The target is a NIPSNAP family protein from Oricola: MLYEMRVYEHVEGCADKVRQRFIEEVVPRLPGHGIELLGVFTDADSGMLTYLTRYEDEEARDKAWASFGGDEGWKAAKAASEANGPLIAKQHKTVLKPLVPGLPNS

The starting binder is a nanobody (VHH): QVQLVESGGGLVQAGGSLRLSCAASRSSIINYNMGWYRQAPGKQRELVADILVDGTINYADSVKGRFTIARDNAKNTAYLQMNSLKPEDTAVYYCNADDPSDPLVSLWGQGTQVTVSS

Predicted complex (target, then binder):
Amino acid sequence: MLYEMRVYEHVEGCADKVRQRFIEEVVPRLPGHGIELLGVFTDADSGMLTYLTRYEDEEARDKAWASFGGDEGWKAAKAASEANGPLIAKQHKTVLKPLVPGLPNS
Amino acid sequence: QVQLVESGGGLVQAGGSLRLSCAASRSSIINYNMGWYRQAPGKQRELVADILVDGTINYADSVKGRFTIARDNAKNTAYLQMNSLKPEDTAVYYCNADDPSDPLVSLWGQGTQVTVSS
């Protein structure tokens, strides 16, 4: 099992748009592309979106996100939401190892 | 971080042709899905064509048979050949680069105006 945390540094003024797009357009599409979402959070101070995912392995992760990127509905939603520029300035990815029992299906 | 600069836009008569270029800098485009979008006044930005890292190409129905997307990884450039242009093709055209490992993060160029006169 591969666990990964992703954090998005939003463009100034875009924190709510990043959050709303994730909830409305990303979350519903994740299962159909083989992406298991373990949790979604915002940083209490900065508002940066943080979420945890799980995959069989690195190849499965890479295939799943490539599949997501080709989704016609997602491409349309992204173009519409970013008509005035990107919402996300920078992303951070961290591969994680669980230390404590109690994570979903771990 | 990839930076994208579009060029090749302009004024052209209906039935004419234009070739748009999207020059990338600071990083290679080899691992990016490259795309062209357009936005006319009062309309949403729409996909015109994209070419994925694996070579898959997609076109909007409205441009099939008239437009051709290509990439030249050695020149770090994506192209959109636009033939048989129509007044409804008038828009600002934007280059887009997406990392397939995180398709929520996009890079956009500044846009180049294409105006097709009747």

The site on the target includes helices carrying W65, F68, W74 and K78, and strands carrying R6, Y8, Q91 and K93. The binder meets it mainly with CDR3, while its framework residues Y37, R45 and W108 lie against the target's stretch from A79 to P86. Numbering is sequential along each chain, with no antibody scheme. All structures and changes in binding here come from computation, not experiment.

Q: Binder P100, in CDR3, only grazes target W65 and A66. What does P100->M do?

A: It brings a large predicted loss. Methionine makes no closer contact, and binder Y37 and R45 lose their hold on target A79 and A83. The long side chain may disturb how the whole nanobody sits.

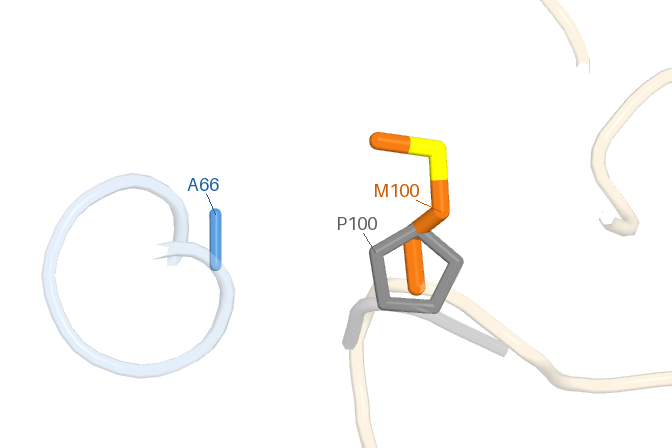
P100->M beside target A66, with the old side chain gray, the new one orange and the target blue. Here and below, any dashes link polar atoms that lie close in one sampled model; some don't hold up in repeat predictions, and the text doesn't count them.

Q: Binder D50, in CDR2, forms a salt bridge with target K75. Binder S101, in CDR3, hydrogen-bonds to target K93 and, through its backbone, to R6. How does D50->A + S101->R fare?

A: The pair scores below the start. The salt bridge disappears, and the arginine meets target D62 but brings its positive charge near K93. Binder Q1 gains contacts while Y37 and R45 lose theirs. Either the missing bridge or charge repulsion could be responsible.

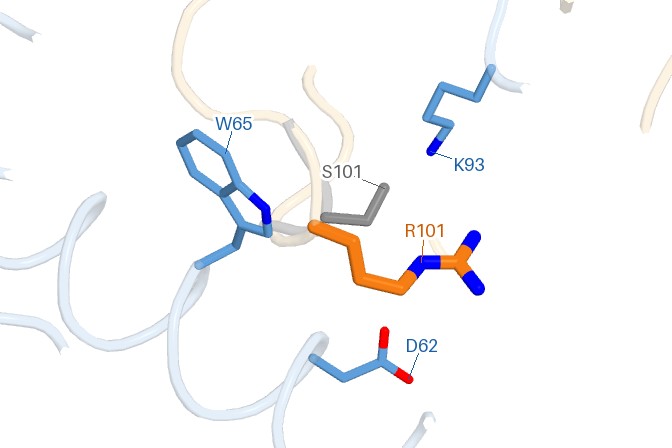
S101->R with target D62, W65 and K93.

Q: Binder L104, in CDR3, sits among target Y8, F22, V26, W65, F68 and W74, its backbone bonded to R21. What follows from L104->W?

A: Binding is predicted to weaken greatly. No reliable bound arrangement emerges, so new contacts cannot be described. Tryptophan is probably too bulky for this hydrophobic pocket.

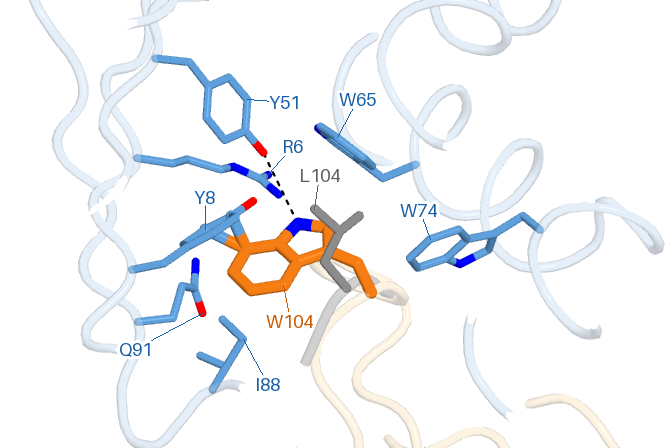
L104->W with target R6, Y8, Y51, W65, W74, I88 and Q91.

Q: Binder P103, in CDR3, rests against target W65, F68 and G69, with backbone hydrogen bonds to W74 and K78. What does P103->G change?

A: The design scores about level with the start, and proline stays. Glycine keeps both backbone bonds but gives up the ring's packing, and binder L104 loses its bond to target R21. The contacts do not explain why this costs so little.

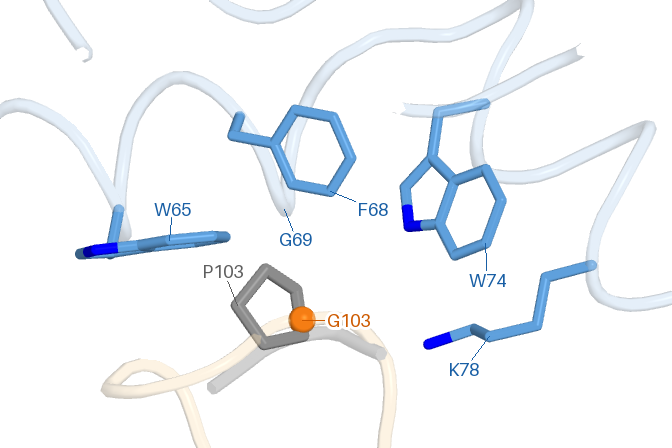
P103->G with target W65, F68, G69, W74 and K78.

Q: Binder S101 bonds to target K93 through its hydroxyl and to R6 through its backbone. What happens with S101->G?

A: This is a predicted gain and becomes the best design so far. Only the backbone bond to target R6 remains. Since no contact is added, the benefit may come from glycine letting the loop bend more comfortably in a tight space.

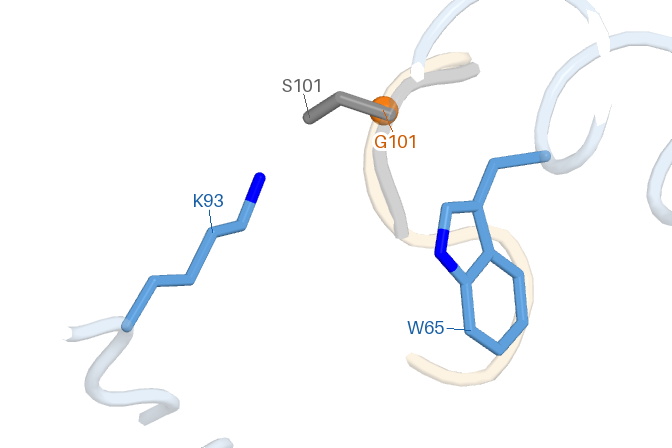
S101->G with target W65 and K93.

Q: Binder P100 lies at the edge of contact with target W65 and A66. How does P100->V compare with the best design so far?

A: It scores above it and is kept alongside G101. Valine settles against target A66, while binder N96 gains a hydrogen bond to target K78 and binder D98 presses closer to that lysine. A compact, branched side chain seems to fit where the longer methionine does not.

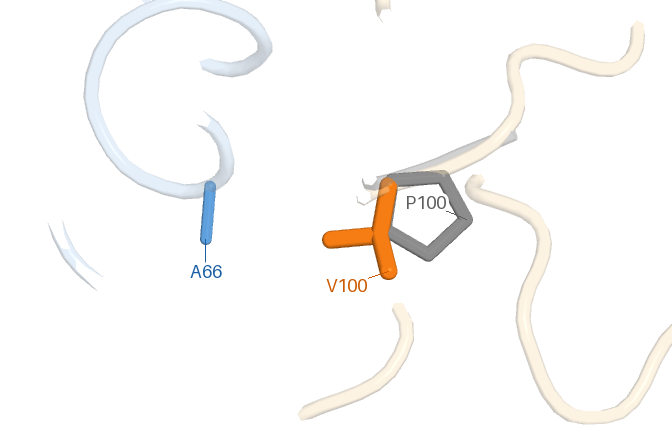
P100->V beside target A66.

Q: Binder L104 fills the pocket lined by target Y8, F22, V26, W65, F68 and W74. What comes of L104->I?

A: A large predicted loss follows. Isoleucine keeps most pocket contacts but misses target F68, and binder Y37 and R45 come away from target A79 and A83. The two isomers are equal in size, so the pocket appears to select for shape too.

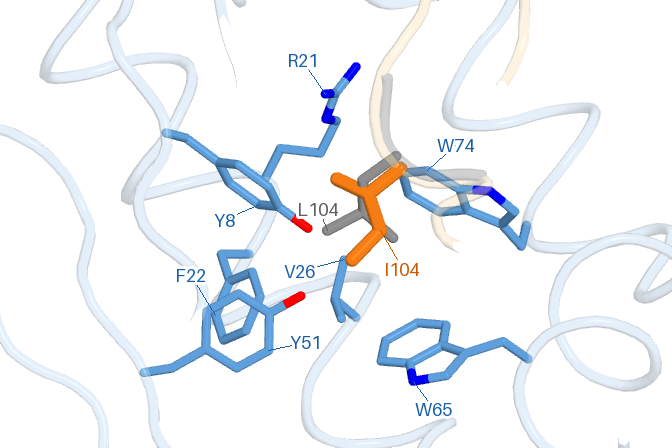
L104->I with target Y8, R21, F22, V26, Y51, W65 and W74.

Q: Binder P103 lies against target W65, F68 and G69, its backbone bonded to W74. What is the effect of P103->F?

A: It scores far below the best design so far. Phenylalanine touches target A66 instead of F68, while binder V100 loses that alanine and binder N96 loses its bond to target K78. The larger ring may crowd its neighbours out of place.

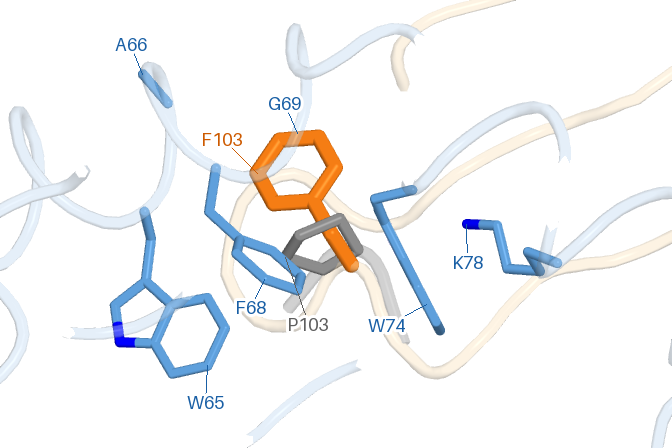
P103->F with target W65, A66, F68, G69, W74 and K78.

Q: The ring of binder P103 still contacts target W65, F68 and G69. What does P103->G do now that the binder carries V100 and G101?

A: Here it is predicted to weaken binding. The ring's packing goes, as do the bonds from binder N96 to target K78 and from binder L104 to target R21. With a glycine already at 101, another may leave the loop too flexible. A mutation's effect can depend on what surrounds it.

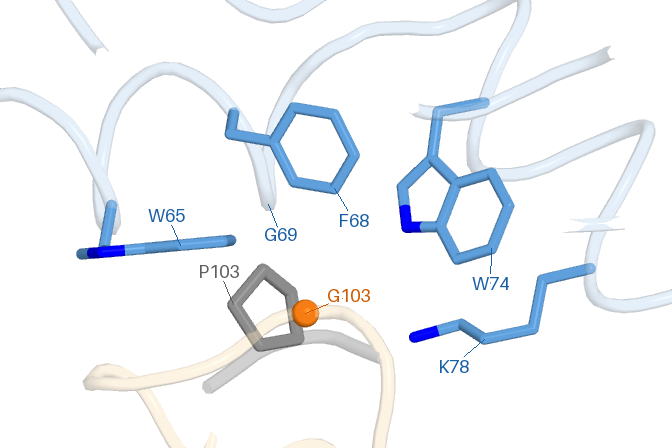
P103->G among target W65, F68, G69, W74 and K78.

Q: Binder N33, in CDR1, just brushes target G69. How does N33->Q fare?

A: Predicted binding is essentially unchanged, and the mutation is not kept. Glutamine reaches the backbone of target G69 with a hydrogen bond, but binder P103 loses its bond to target W74. The two effects may cancel.

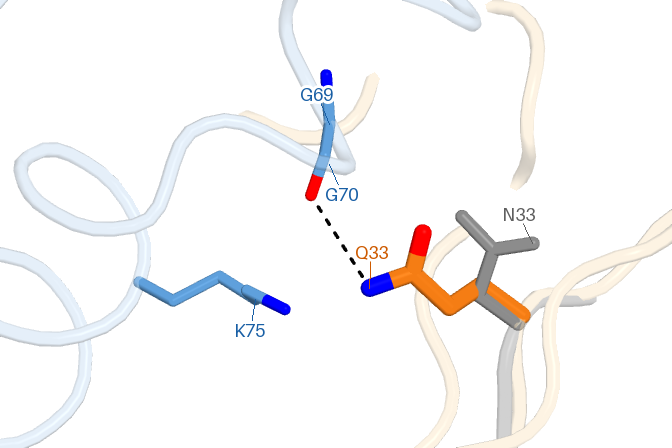
N33->Q with target G69, G70 and K75.

Q: Binder D98, in CDR3, lies against target K78 and forms a salt bridge with it. What does D98->E do?

A: The predicted loss is large. The bridge survives, but the close packing goes, along with the contacts of binder Y37 and R45 with target A79 and A83. Binder Q1 and D99 find new partners, suggesting that the extra length tilts the nanobody.

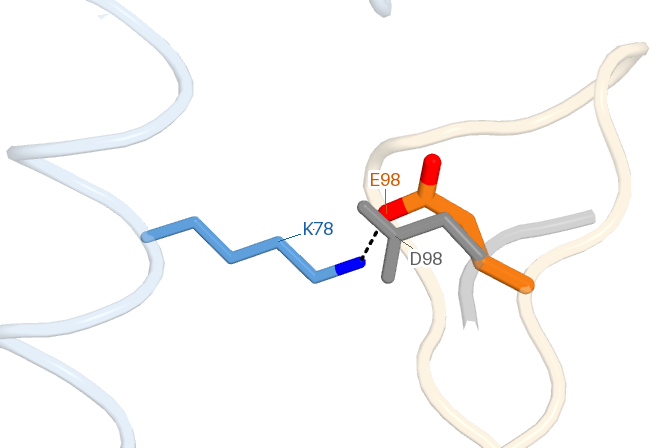
D98->E beside target K78.

Q: Binder S106, late in CDR3, also touches target K78. What follows from S106->R?

A: This step scores far below the best design so far. Arginine puts a positive charge beside the lysine, and the framework again leaves target A79 and A83. Repulsion, perhaps with crowding, is the likely cause.

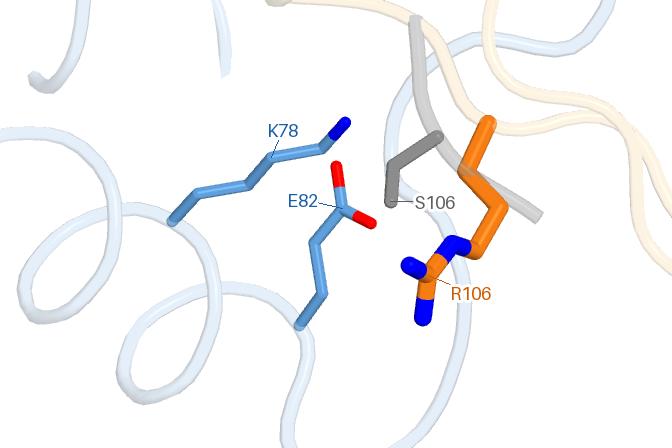
S106->R with target K78 and E82.

Q: Binder V105, in CDR3, nestles against target Y8, I88 and Q91. What happens with V105->S?

A: There is neither a clear predicted gain nor a loss, so valine stays. Serine keeps target I88, loses Y8 and hydrogen-bonds to Q91. In this partly polar spot, the bond plausibly compensates for lost packing.

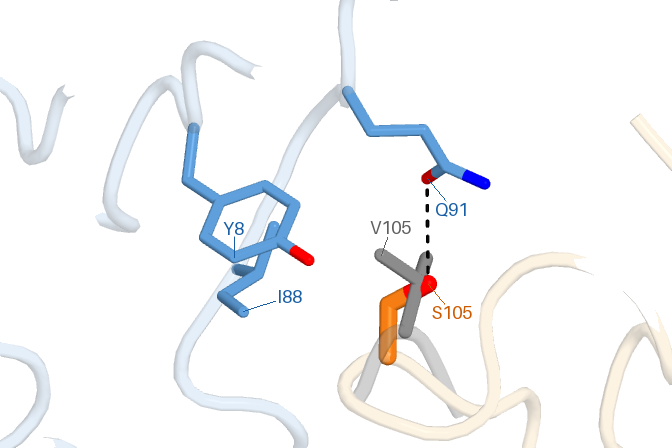
V105->S with target Y8, I88 and Q91.

Q: Binder D98 offers both charge and close contact to target K78. How does D98->N compare?

A: It scores about the same and is not carried forward. Asparagine hardly reaches the lysine, but binder P103 bonds to it and binder S106 bonds to target E82. Set beside the glutamate result, this suggests that length matters more than charge here.

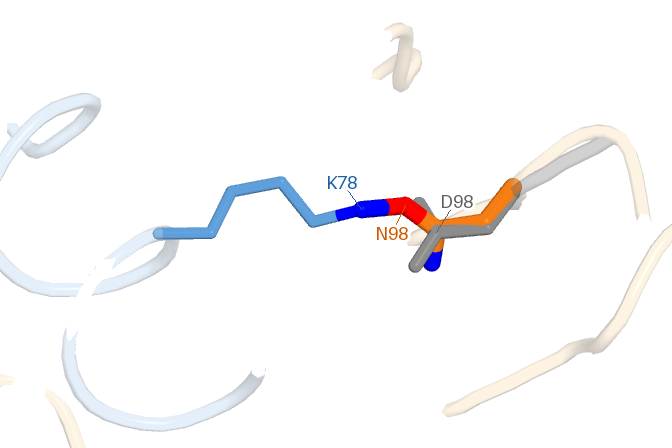
D98->N beside target K78.

Q: Binder D99, in CDR3, skims target Q91, and binder V105 contacts target Y8, I88 and Q91. What does D99->I + V105->W give?

A: Together they are predicted to weaken binding. Isoleucine finds no lasting partner, while tryptophan leaves target Y8 and spreads along I88, A89, K90 and Q91. Binder V100 loses target A66. The bulky ring may displace the loop, though neither mutation is tested alone.

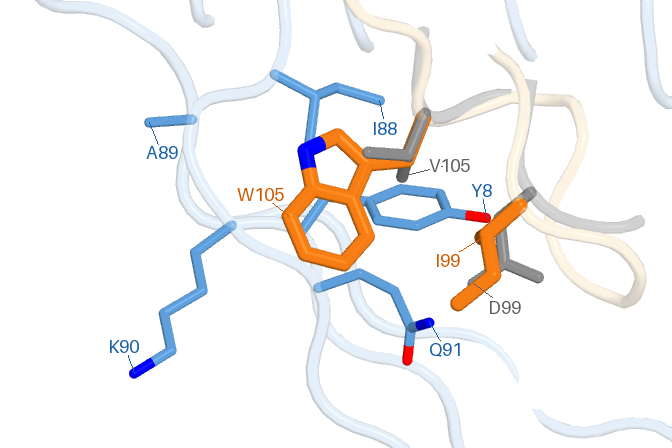
D99->I + V105->W with target Y8, I88, A89, K90 and Q91.

Q: Binder D99 lightly touches target Q91. Binder D102, also in CDR3, forms a salt bridge with target R6, hydrogen-bonds to Y8 and lies against Y8 and Q91. What does D99->H + D102->S give?

A: The pair is a predicted gain and becomes the best design so far. Histidine makes no stable contact, serine hydrogen-bonds to target Q91 and K93, and binder V100 trades its packing against target A66 for a backbone-to-backbone bond. The smaller serine may let the loop seat better, but the credit cannot be divided between the mutations.

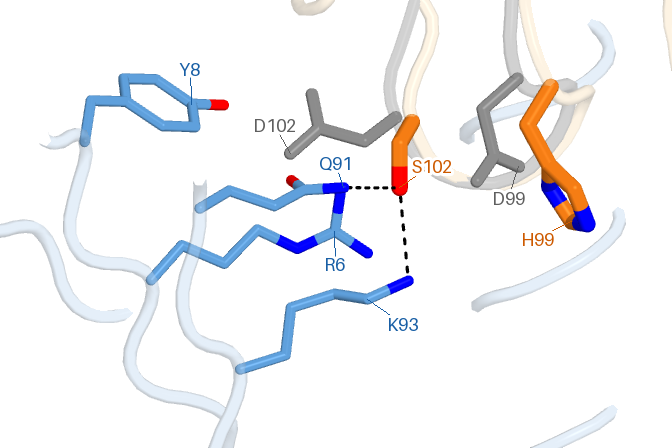
D99->H + D102->S with target R6, Y8, Q91 and K93.

Q: Binder P103 rests on target W65, F68 and G69, and binder S106 on target K78. How does P103->F + S106->G fare?

A: It scores below the best design so far. Phenylalanine again swaps target F68 for A66, and glycine makes only faint contacts. Binder Y37 and N96 lose hydrogen bonds to target K78, and binder V100 loses its backbone bond. Crowding by the ring would fit its earlier result, though glycine's share is unknown.

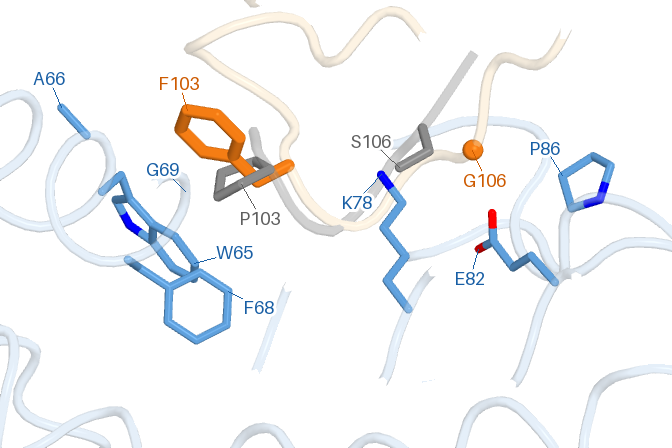
P103->F + S106->G with target W65, A66, F68, G69, K78, E82 and P86.

The best design overall carries D99->H + P100->V + S101->G + D102->S and scores far above the start, with a confidently predicted interface: QVQLVESGGGLVQAGGSLRLSCAASRSSIINYNMGWYRQAPGKQRELVADILVDGTINYADSVKGRFTIARDNAKNTAYLQMNSLKPEDTAVYYCNADHVGSPLVSLWGQGTQVTVSS

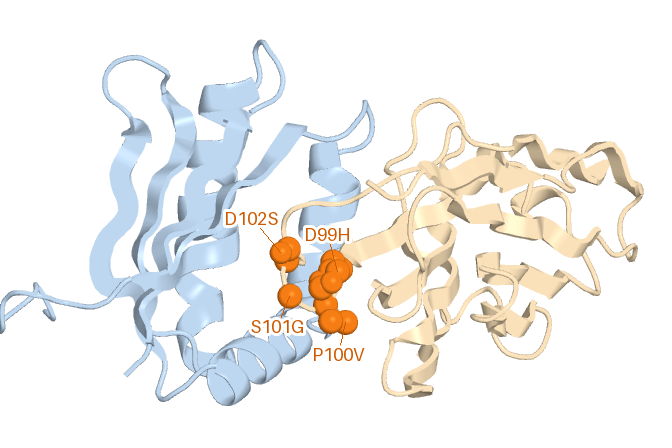
The final complex, with the target pale blue, the binder pale orange and side chains that differ from the start as orange spheres.

Against this target, the predictions favor a binder with leucine at 104 in the aromatic pocket and proline at 103 against target W65, F68 and G69. Just before these, they favor compact residues: valine at 100, glycine at 101 and serine at 102, the serine tested only with histidine at 99. Binder position 105 accepts valine or serine. Around target K78, short polar side chains suit the binder, with aspartate or asparagine at 98 and serine at 106.

The predictions also favor keeping binder Y37 and R45 against target A79 and A83, since every step that loses those contacts scores lower. They argue against tryptophan or isoleucine at 104, phenylalanine at 103, methionine at 100, glutamate at 98, arginine at 106, and glycine at both 101 and 103.